A leucine flanked by lysines, right where a loop turns into a helix, is the most distinctive residue of this site. The target is a protein known simply as Lipoprotein, and the binder is a 65-residue minibinder whose two helices both reach that leucine. Everything said here about binding is a prediction drawn from computed models of the complex, so neither the structures nor the outcomes are measured.

The target sequence is: MKYKKLSVVTIISMSLLAGCFAPKPEKELYTAFENAAKQEKVMFENVKKLEELEGKGHELYAQILEDGKENNEAVKEQLDAAIKNVAAREEVLKKEKDALDKAQKEMKSVEDHIKQLEDKKLTAPAKKVNDAYKNRYESFKKMDASYKESLKLEKELYTMLQEKETKLKLISEKVTMINGYYQEIDAQQQEFNTFTKQYNEEKMNFYKKADIKIQEEKK

The starting binder is: MDKGLPVEDLLTDEEFDKLDKIWEDYVEYIEEEAEENEDIEPELPIILFFLKLLVIAFELSAKKQ

Predicted complex (target, then binder):
């Protein structure tokens, strides 16, 4: 299997500088944007944990093949550890999705707040922020679905490796399918990261145009 | 240099069948040994031999790419 380290770009959290005031629709947009960012801190913590588990899973797969080649009996414990690693990644992936779904809920009111803007120069900038976030969320849903399929196949792989009626062709086909999902996840993650960067840029542009005085929060 | 056949990413069905036959024959052999000697536990040797054949198959497939 060809493991590829996955990196995620995070949305940036902002806080108001002392004495900053904004009209109500602009303040509601700020609140929605920053509440979503707050929920995504939990998502990022789970992304980090998932990356760590991916590294351990890659090491276990490589060890199973090397020790199997060397007739080393450690492979049985490594197969069991690999199945436990898949289960751990399933749990972390669920927590990651739950956090991003909570962040998406904070963005639900944004379209209504945009309609309430009295300063019409702000409408296009605010729409650009919302559109980037929607596209980013759609990319995440694709990533989540592809990752779930890859985990299902990995669990099957390690289970089949312990069955005496397994066939070499079936294992080889499963590895090929898993590698195909890794390629899809990589492409979807690049798309997600592109929209994350776009969201961060458009959010800063909106705050500047709305004269919302902010500072970046420490990550 | 002759014009090559299309390159395949994996072994042919025939090549896999040969490797699977080798493994099936080993399973039969080790299970018969375990029937004759209670000290032989066949499960782990079967897994180890399968993994050895799997690594051989992957290395052969990589060379075809």
């Amino acid at each position: 299997m060809k493991y590829k380290k996955l990196s995620v770009v995070t949305i940036i959290s902002m806080s108001l500088l002392a004495g900053c005031f904004a009209p109500k629709p602009e303040k509601e947009l700020y609140t929605a944007f920053e509440n979503a960012a707050k929920q995504e801190k939990v998502m990022f913590e789970n992304v980090k944990k998932l990356e760590e588990l991916e590294g351990k899973g890659h090491e276990l797969y490589a060890q199973i093949l090397e020790d199997g080649k060397e007739n080393n009996e450690a492979v049985k414990e490594q197969l069991d550890a690999a199945i436990k690693n898949v289960a751990a990644r399933e749990e972390v992936l669920k927590k990651e999705k739950d956090a991003l779904d909570k962040a998406q809920k904070e963005m639900k009111s944004v379209e209504d707040h945009i309609k309430q803007l009295e300063d019409k120069k702000l409408t296009a900038p605010a729409k650009k922020v919302n559109d980037a976030y929607k596209n980013r969320y759609e990319s995440f849903k694709k990533m989540d679905a592809s990752y779930k399929e890859s985990l299902k196949l990995e669990k099957e792989l390690y289970t089949m490796l312990q069955e005496k009626e397994t066939k070499l062709k079936l294992i080889s086909e499963k590895v090929t399918m898993i590698n195909g999902y890794y390629q899809e996840i990589d492409a979807q993650q690049q798309e997600f990261n592109t929209f994350t960067k776009q969201y961060n840029e458009e959010k800063m542009n909106f705050y500047k145009k709305a004269d919302i005085k902010i500072q970046e929060e420490k990550k | 240099m002759d014009k090559g056949l299309p390159v395949e990413d994996l072994l042919t069905d025939e090549e896999f069948d040969k490797l699977d036959k080798i493994w099936e024959d080993y399973v039969e052999y080790i299970e018969e040994e375990a029937e004759e000697n209670e000290d032989i536990e066949p499960e782990l040797p079967i897994i180890l031999f399968f993994l050895k054949l799997l690594v051989i198959a992957f290395e052969l497939s990589a060379k075809k790419q």

The leucine is target L168. Binder F16, L19 and D20 meet it from helix 1, and F50, L53 and L54 from helix 2. Helix 2 also lies against target I64, L65, V75 and L161, while binder D13, E24, E31 and E59 form salt bridges with target K169, K167, K164 and K69, respectively. Each candidate below is one mutation made on the template, meaning the best design so far, and is compared with that template.

With L10I in place, the binder is predicted to roughly match the template. Binder L10 sits in the loop ahead of helix 1 and only grazes target S172 and T176, and isoleucine makes no lasting contact at all. Moving the branch point of such a loosely engaged side chain probably changes little. The template keeps L10.

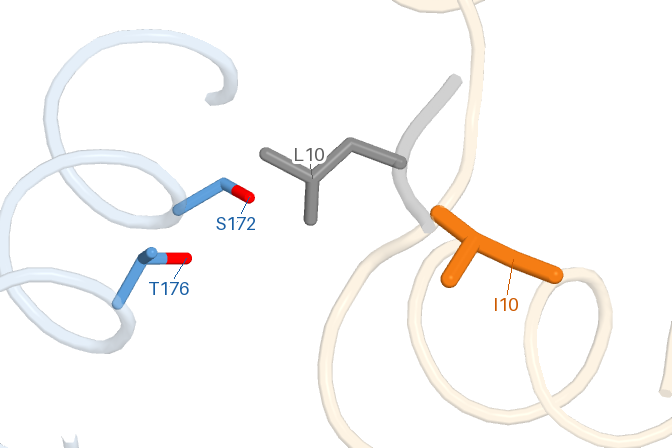
L10I on the binder near target S172 and T176, with the old side chain in gray, the new one in orange and target residues in blue. In every panel, a dashed line is a polar contact in that particular model; the text goes by what most predictions agree on, which may be fewer bonds.

Here's what F58I does to this binder: it leaves predicted affinity about where it was. On helix 2, F58 rests against target L65 and S172. The smaller isoleucine keeps only L65, while elsewhere binder V27 comes into contact with target K164. The loss and the gain may offset each other, and the template is unchanged.

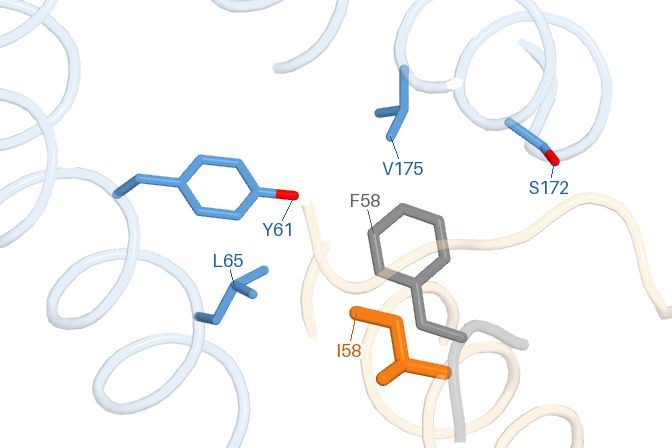
F58I on the binder, with target Y61, L65, S172 and V175.

The L54H form of the binder is expected to grip the target about as tightly as the template. The helix 2 leucine lies against target L168 and I171, whereas histidine hydrogen-bonds to target Y61. Binder L5 also settles against target Y61 and V175 and makes a backbone hydrogen bond to N179, while binder F58 loses target L65. This looks like an even exchange of contacts, and L54 stays.

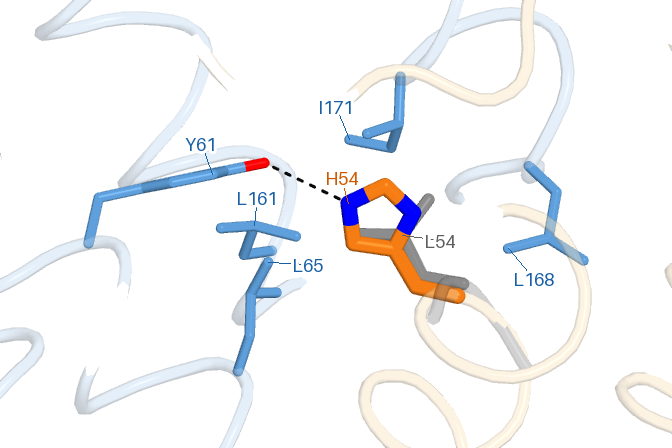
L54H on the binder, among target Y61, L65, L161, L168 and I171.

Following F16L, the complex with the target is predicted to be less stable. From helix 1, the phenylalanine ring spans target L168, K169 and S172. The leucine variant cannot be placed reliably on the target, so there are no new contacts to compare. A reasonable inference is that leucine, although hydrophobic, lacks the broad face needed to cover this patch. F16 is retained.

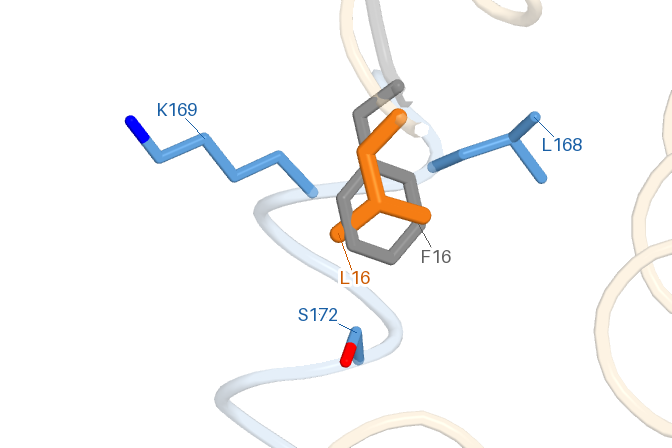
F16L on the binder, beside target L168, K169 and S172.

With D20W in place, the binder underperforms the template in the predictions. D20, on helix 1, tucks against target K167 and L168 and hydrogen-bonds to the backbone of L168. Aspartate suits the start of a helix, where backbone NH groups lack their usual partners. Tryptophan is much larger and cannot accept that bond, which may explain the loss, though the model gives no trustworthy arrangement to check this against. The mutation is dropped.

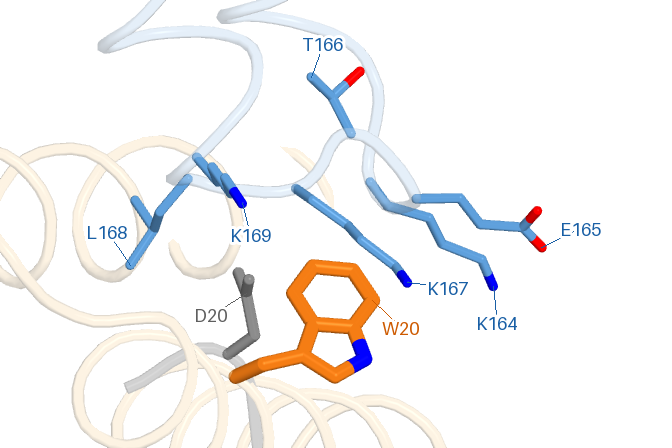
D20W on the binder, with the target stretch from K164 to K169.

Here's what W23Y does: it raises predicted affinity by a wide margin. The helix 1 tryptophan lies along target loop residues K164, E165 and T166. Tyrosine keeps the contact with K164 and adds a hydrogen bond to its backbone. A smaller ring may fit this loop more comfortably, and the hydroxyl may help, but this candidate alone cannot separate the two effects. W23Y goes into the template.

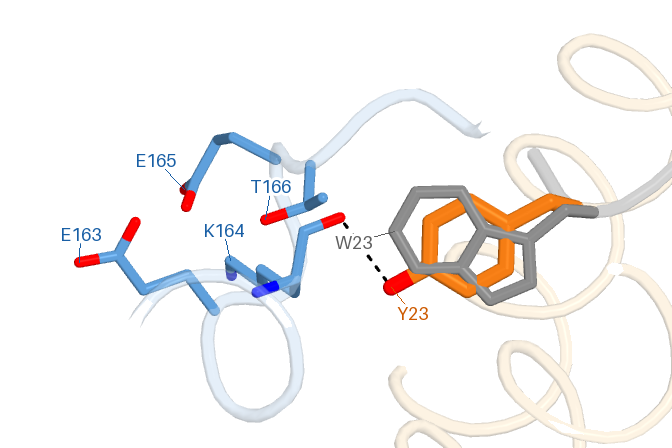
W23Y on the binder, next to target E163, K164, E165 and T166.

The D20F form of this new template is predicted to grip the target far less tightly. The aspartate that nestles against target K167 and L168 is replaced again, and no dependable bound position emerges. Phenylalanine and tryptophan both add bulk and remove the carboxylate that bonds to the target backbone, so crowding, the lost bond or the lost charge could be responsible. D20 stays.

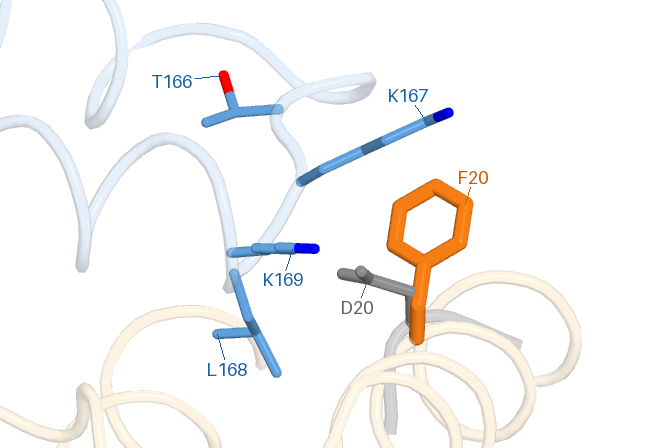
D20F on the binder, with target T166, K167, L168 and K169.

Following E8P, the modeled complex is more stable. E8, in the binder's N-terminal loop, has no consistent partner, whereas proline sits against target S172. Binder L5 also gains contacts with target H58 and V175 and a backbone hydrogen bond to N179, while binder F58 lets go of S172. Proline restricts the backbone, so it may hold the loop in a shape that lies well on the target. The template now carries E8P along with W23Y.

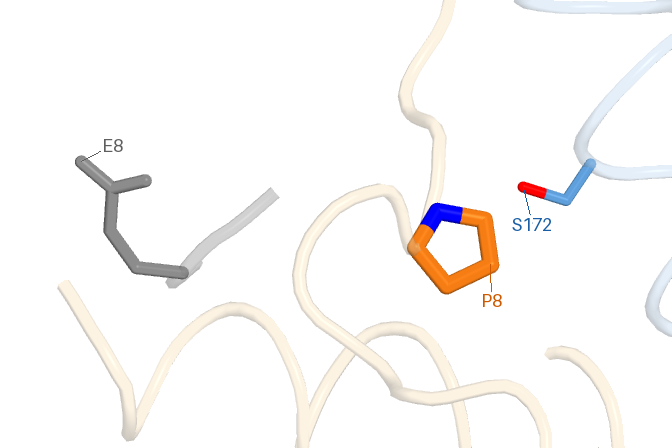
E8P near target S172, with the old binder superimposed on the new pose.

With Y23H in place, the binder comes out about level with the template in predicted binding. Tyrosine's hydrogen bond to the target K164 backbone is gone, and histidine only brushes K164 and T166. Binder P6 picks up target M1, and binder E31 no longer packs against K164. Since histidine does about as well without the bond, the large gain from W23Y may owe more to removing the bulky indole than to adding a hydroxyl. Y23 remains.

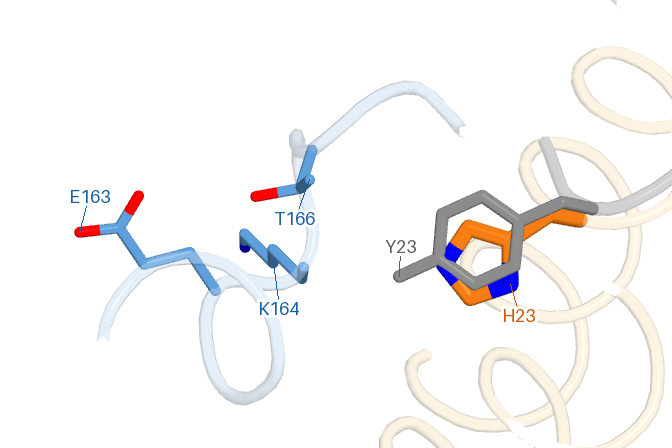
Y23H on the binder, beside target E163, K164 and T166.

Here's what D2F does to predicted affinity: very little. D2, near the tip of the binder's N-terminal loop, has no settled contact, while phenylalanine reaches target E54 and Y182. The added packing brings no clear benefit, perhaps because pinning down a mobile chain end costs about what the contact returns. The mutation is not carried forward.

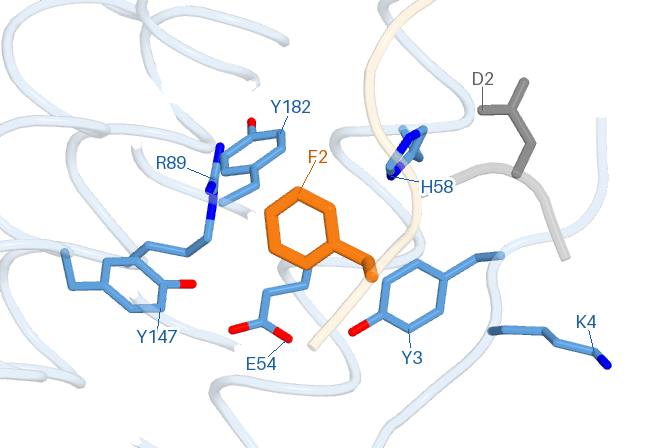
D2F with the old binder laid onto the new pose, among target residues including E54, H58 and Y182.

The E31T form of the binder holds the target about as tightly in the model. On helix 1, E31 lies against target K164 and forms a salt bridge with it, and the shorter, neutral threonine has no regular contact with the target. Salt bridges open to water often contribute little net energy, which may be the case here. The template keeps E31.

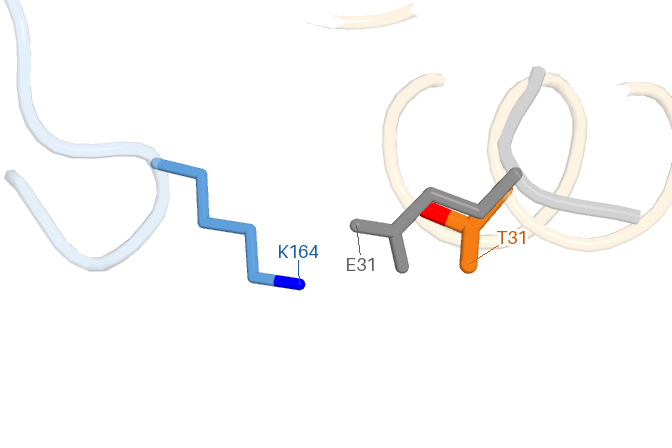
E31T on the binder, with target K164.

Following K3D, the complex is predicted to be about equally stable. The binder's loop lysine leans on target Y3, while aspartate only skims target M1, K2 and Y3. That a full charge reversal makes so little difference suggests this position has no important electrostatic role. K3 stays.

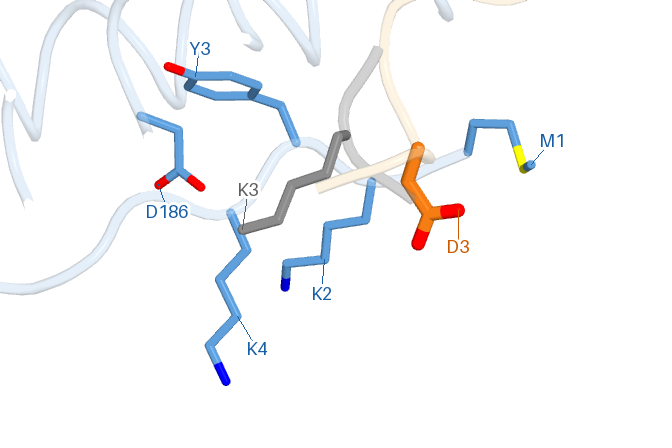
K3D on the binder, near target M1, K2, Y3, K4 and D186.

With P6Q in place, the binder is expected to perform much like the template. P6, in the same loop, rests its ring on target Y61 and hydrogen-bonds to that residue through its own backbone. Glutamine gives up the packing but keeps the bond. The useful part of this position may therefore be the main chain, which both residues supply. P6 is retained.

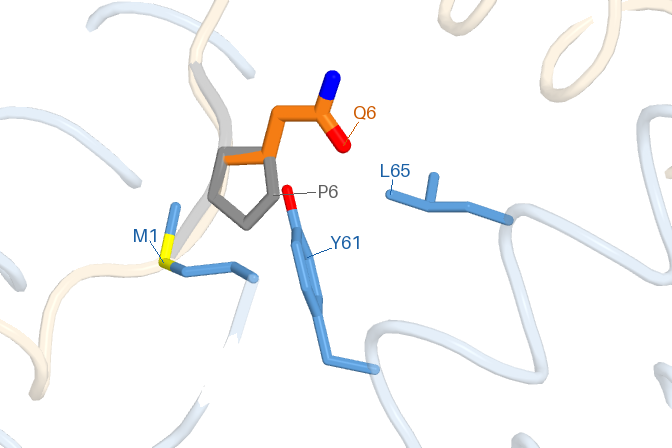
P6Q on the binder, with target M1, Y61 and L65.

Here's what F58I does on the current template: it raises predicted affinity. Phenylalanine and isoleucine both contact target L65, and further along helix 2, binder L48 gains target N72 while binder L51 loses target V75. Those shifts do not clearly explain the improvement.

The same mutation is neutral on the starting binder, where F58 also touches target S172. That contact is already gone once P8 is present, so one reading is that the ring now has less to offer and a compact side chain lets the helix settle better. The two backgrounds also differ by W23Y, so E8P cannot be singled out as the cause. F58I joins the template.

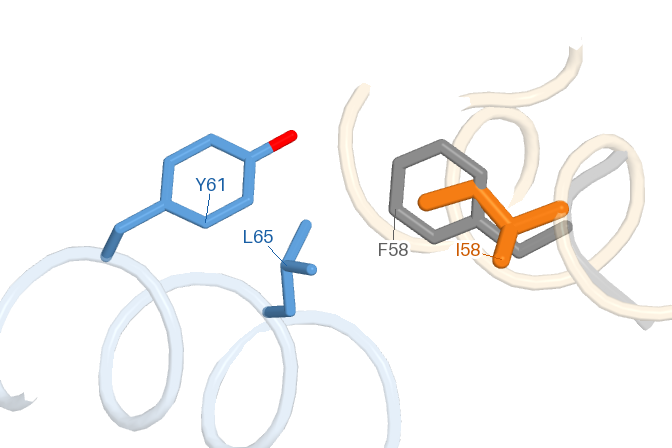
F58I on the binder, beside target Y61 and L65.

The K3M form of the binder is computed to grip about as tightly as the template. In this background, binder K3 makes only glancing contact with target K2, and methionine lies against target D186 instead. A nonpolar side chain probably gains little beside a carboxylate, and the result agrees with K3D in suggesting a permissive position. The template is unchanged.

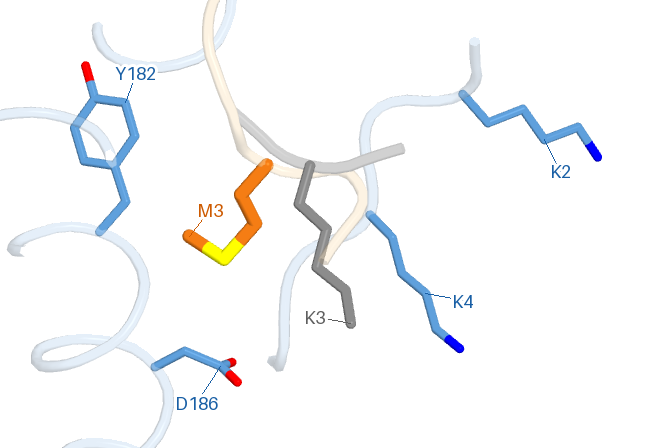
K3M on the binder, near target K2, K4, Y182 and D186.

Following F50M, the predicted stability of the complex is about the same. F50 reaches from helix 2 to target L161, T166, K167, L168 and I171, and methionine keeps K167, L168 and I171. Elsewhere, binder D20 gains a hydrogen bond to the target K169 backbone, and binder V27 and L51 pick up target K164 and V75, respectively. Binder L48 loses target N72, and binder L53 loses target L168. A flexible hydrophobic side chain seems able to stand in for the ring as the interface adjusts around it. F50 stays.

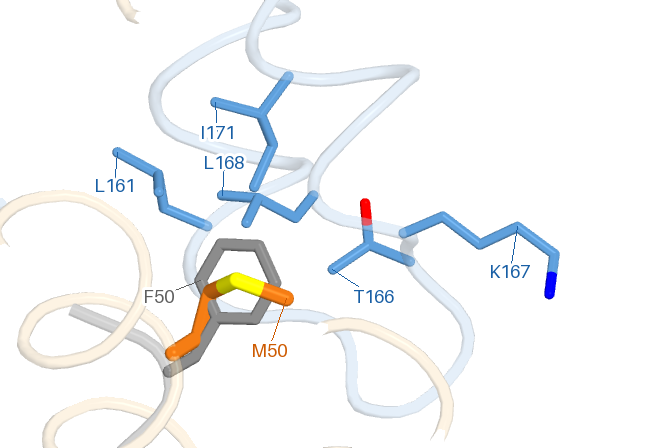
F50M on the binder, among target L161, T166, K167, L168 and I171.

With D13T in place, the binder is predicted to be on a par with the template. The helix 1 aspartate forms a salt bridge with target K169, and threonine hydrogen-bonds to the same lysine. A neutral polar partner appears to be enough here, but it offers no advantage, so D13 remains.

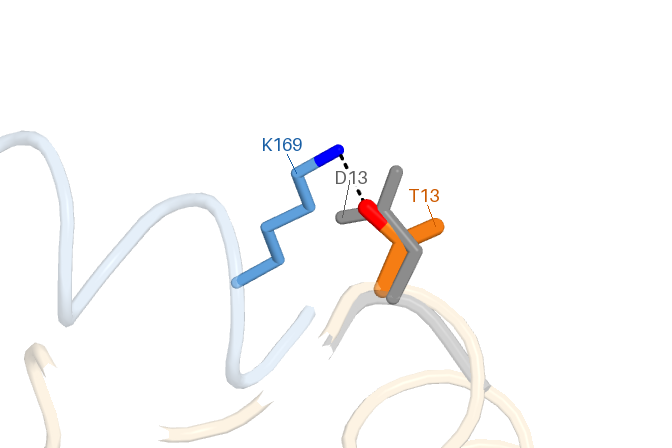
D13T on the binder, with target K169.

Here's what V7H does to this binder: it keeps predicted affinity roughly unchanged. The loop valine contacts target S172 and V175, while histidine hydrogen-bonds to S172 and lies against V175 and T176. Binder L51 regains target V75, but binder L5 loses target V175 and binder L48 loses target N72. The changes plausibly cancel, and V7 is kept.

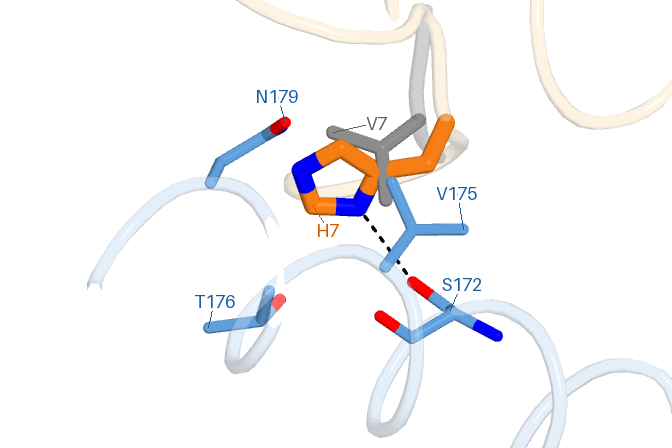
V7H on the binder, with target S172, V175, T176 and N179.

The best design of the series carries E8P, W23Y and F58I. It is predicted to bind far better than the starting binder, and its interface is modeled with confidence.

Its sequence is: MDKGLPVPDLLTDEEFDKLDKIYEDYVEYIEEEAEENEDIEPELPIILFFLKLLVIAIELSAKKQ

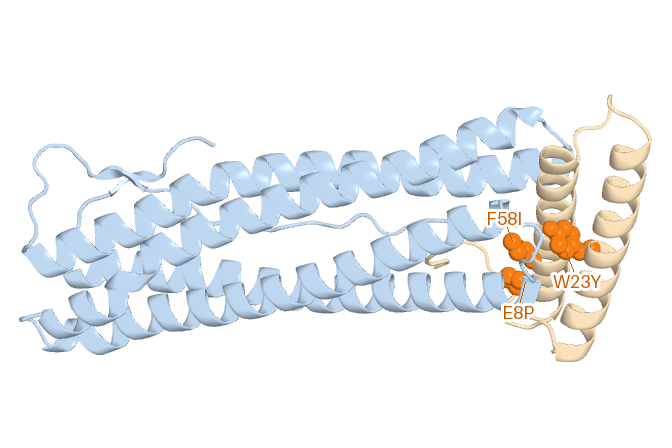
The whole final complex, with the target in pale blue, the binder in pale orange and the side chains from E8P, W23Y and F58I as orange spheres.

If you are designing against this site, the predictions favor a hydrophobic cluster around target L168, with a broad aromatic side chain at binder position 16 and an aspartate at 20 to hydrogen-bond to the target backbone. Binder L19, F50, L53 and L54 complete the cluster, with room for methionine at 50 and, on the starting binder, histidine at 54. Facing the target's K164 loop, position 23 does best with a single polar ring, either tyrosine or histidine.

Along helix 2, the favored design lays binder L48, L51 and V55 against the target stretch from I64 to V75. Isoleucine at 58 is preferred against target L65 once P8 and Y23 are present. Proline at 8 is favored beside target S172, with binder L5, P6 and V7 extending the interface over target Y61, V175 and N179. Acidic binder residues pair with the surrounding target lysines, although 13 and 31 each tolerate threonine, and the mutations tried at 2, 3, 6, 7 and 10 make little difference. What the predictions advise against on the binder is shrinking F16 to leucine, putting a bulky aromatic at 20, or leaving tryptophan at 23.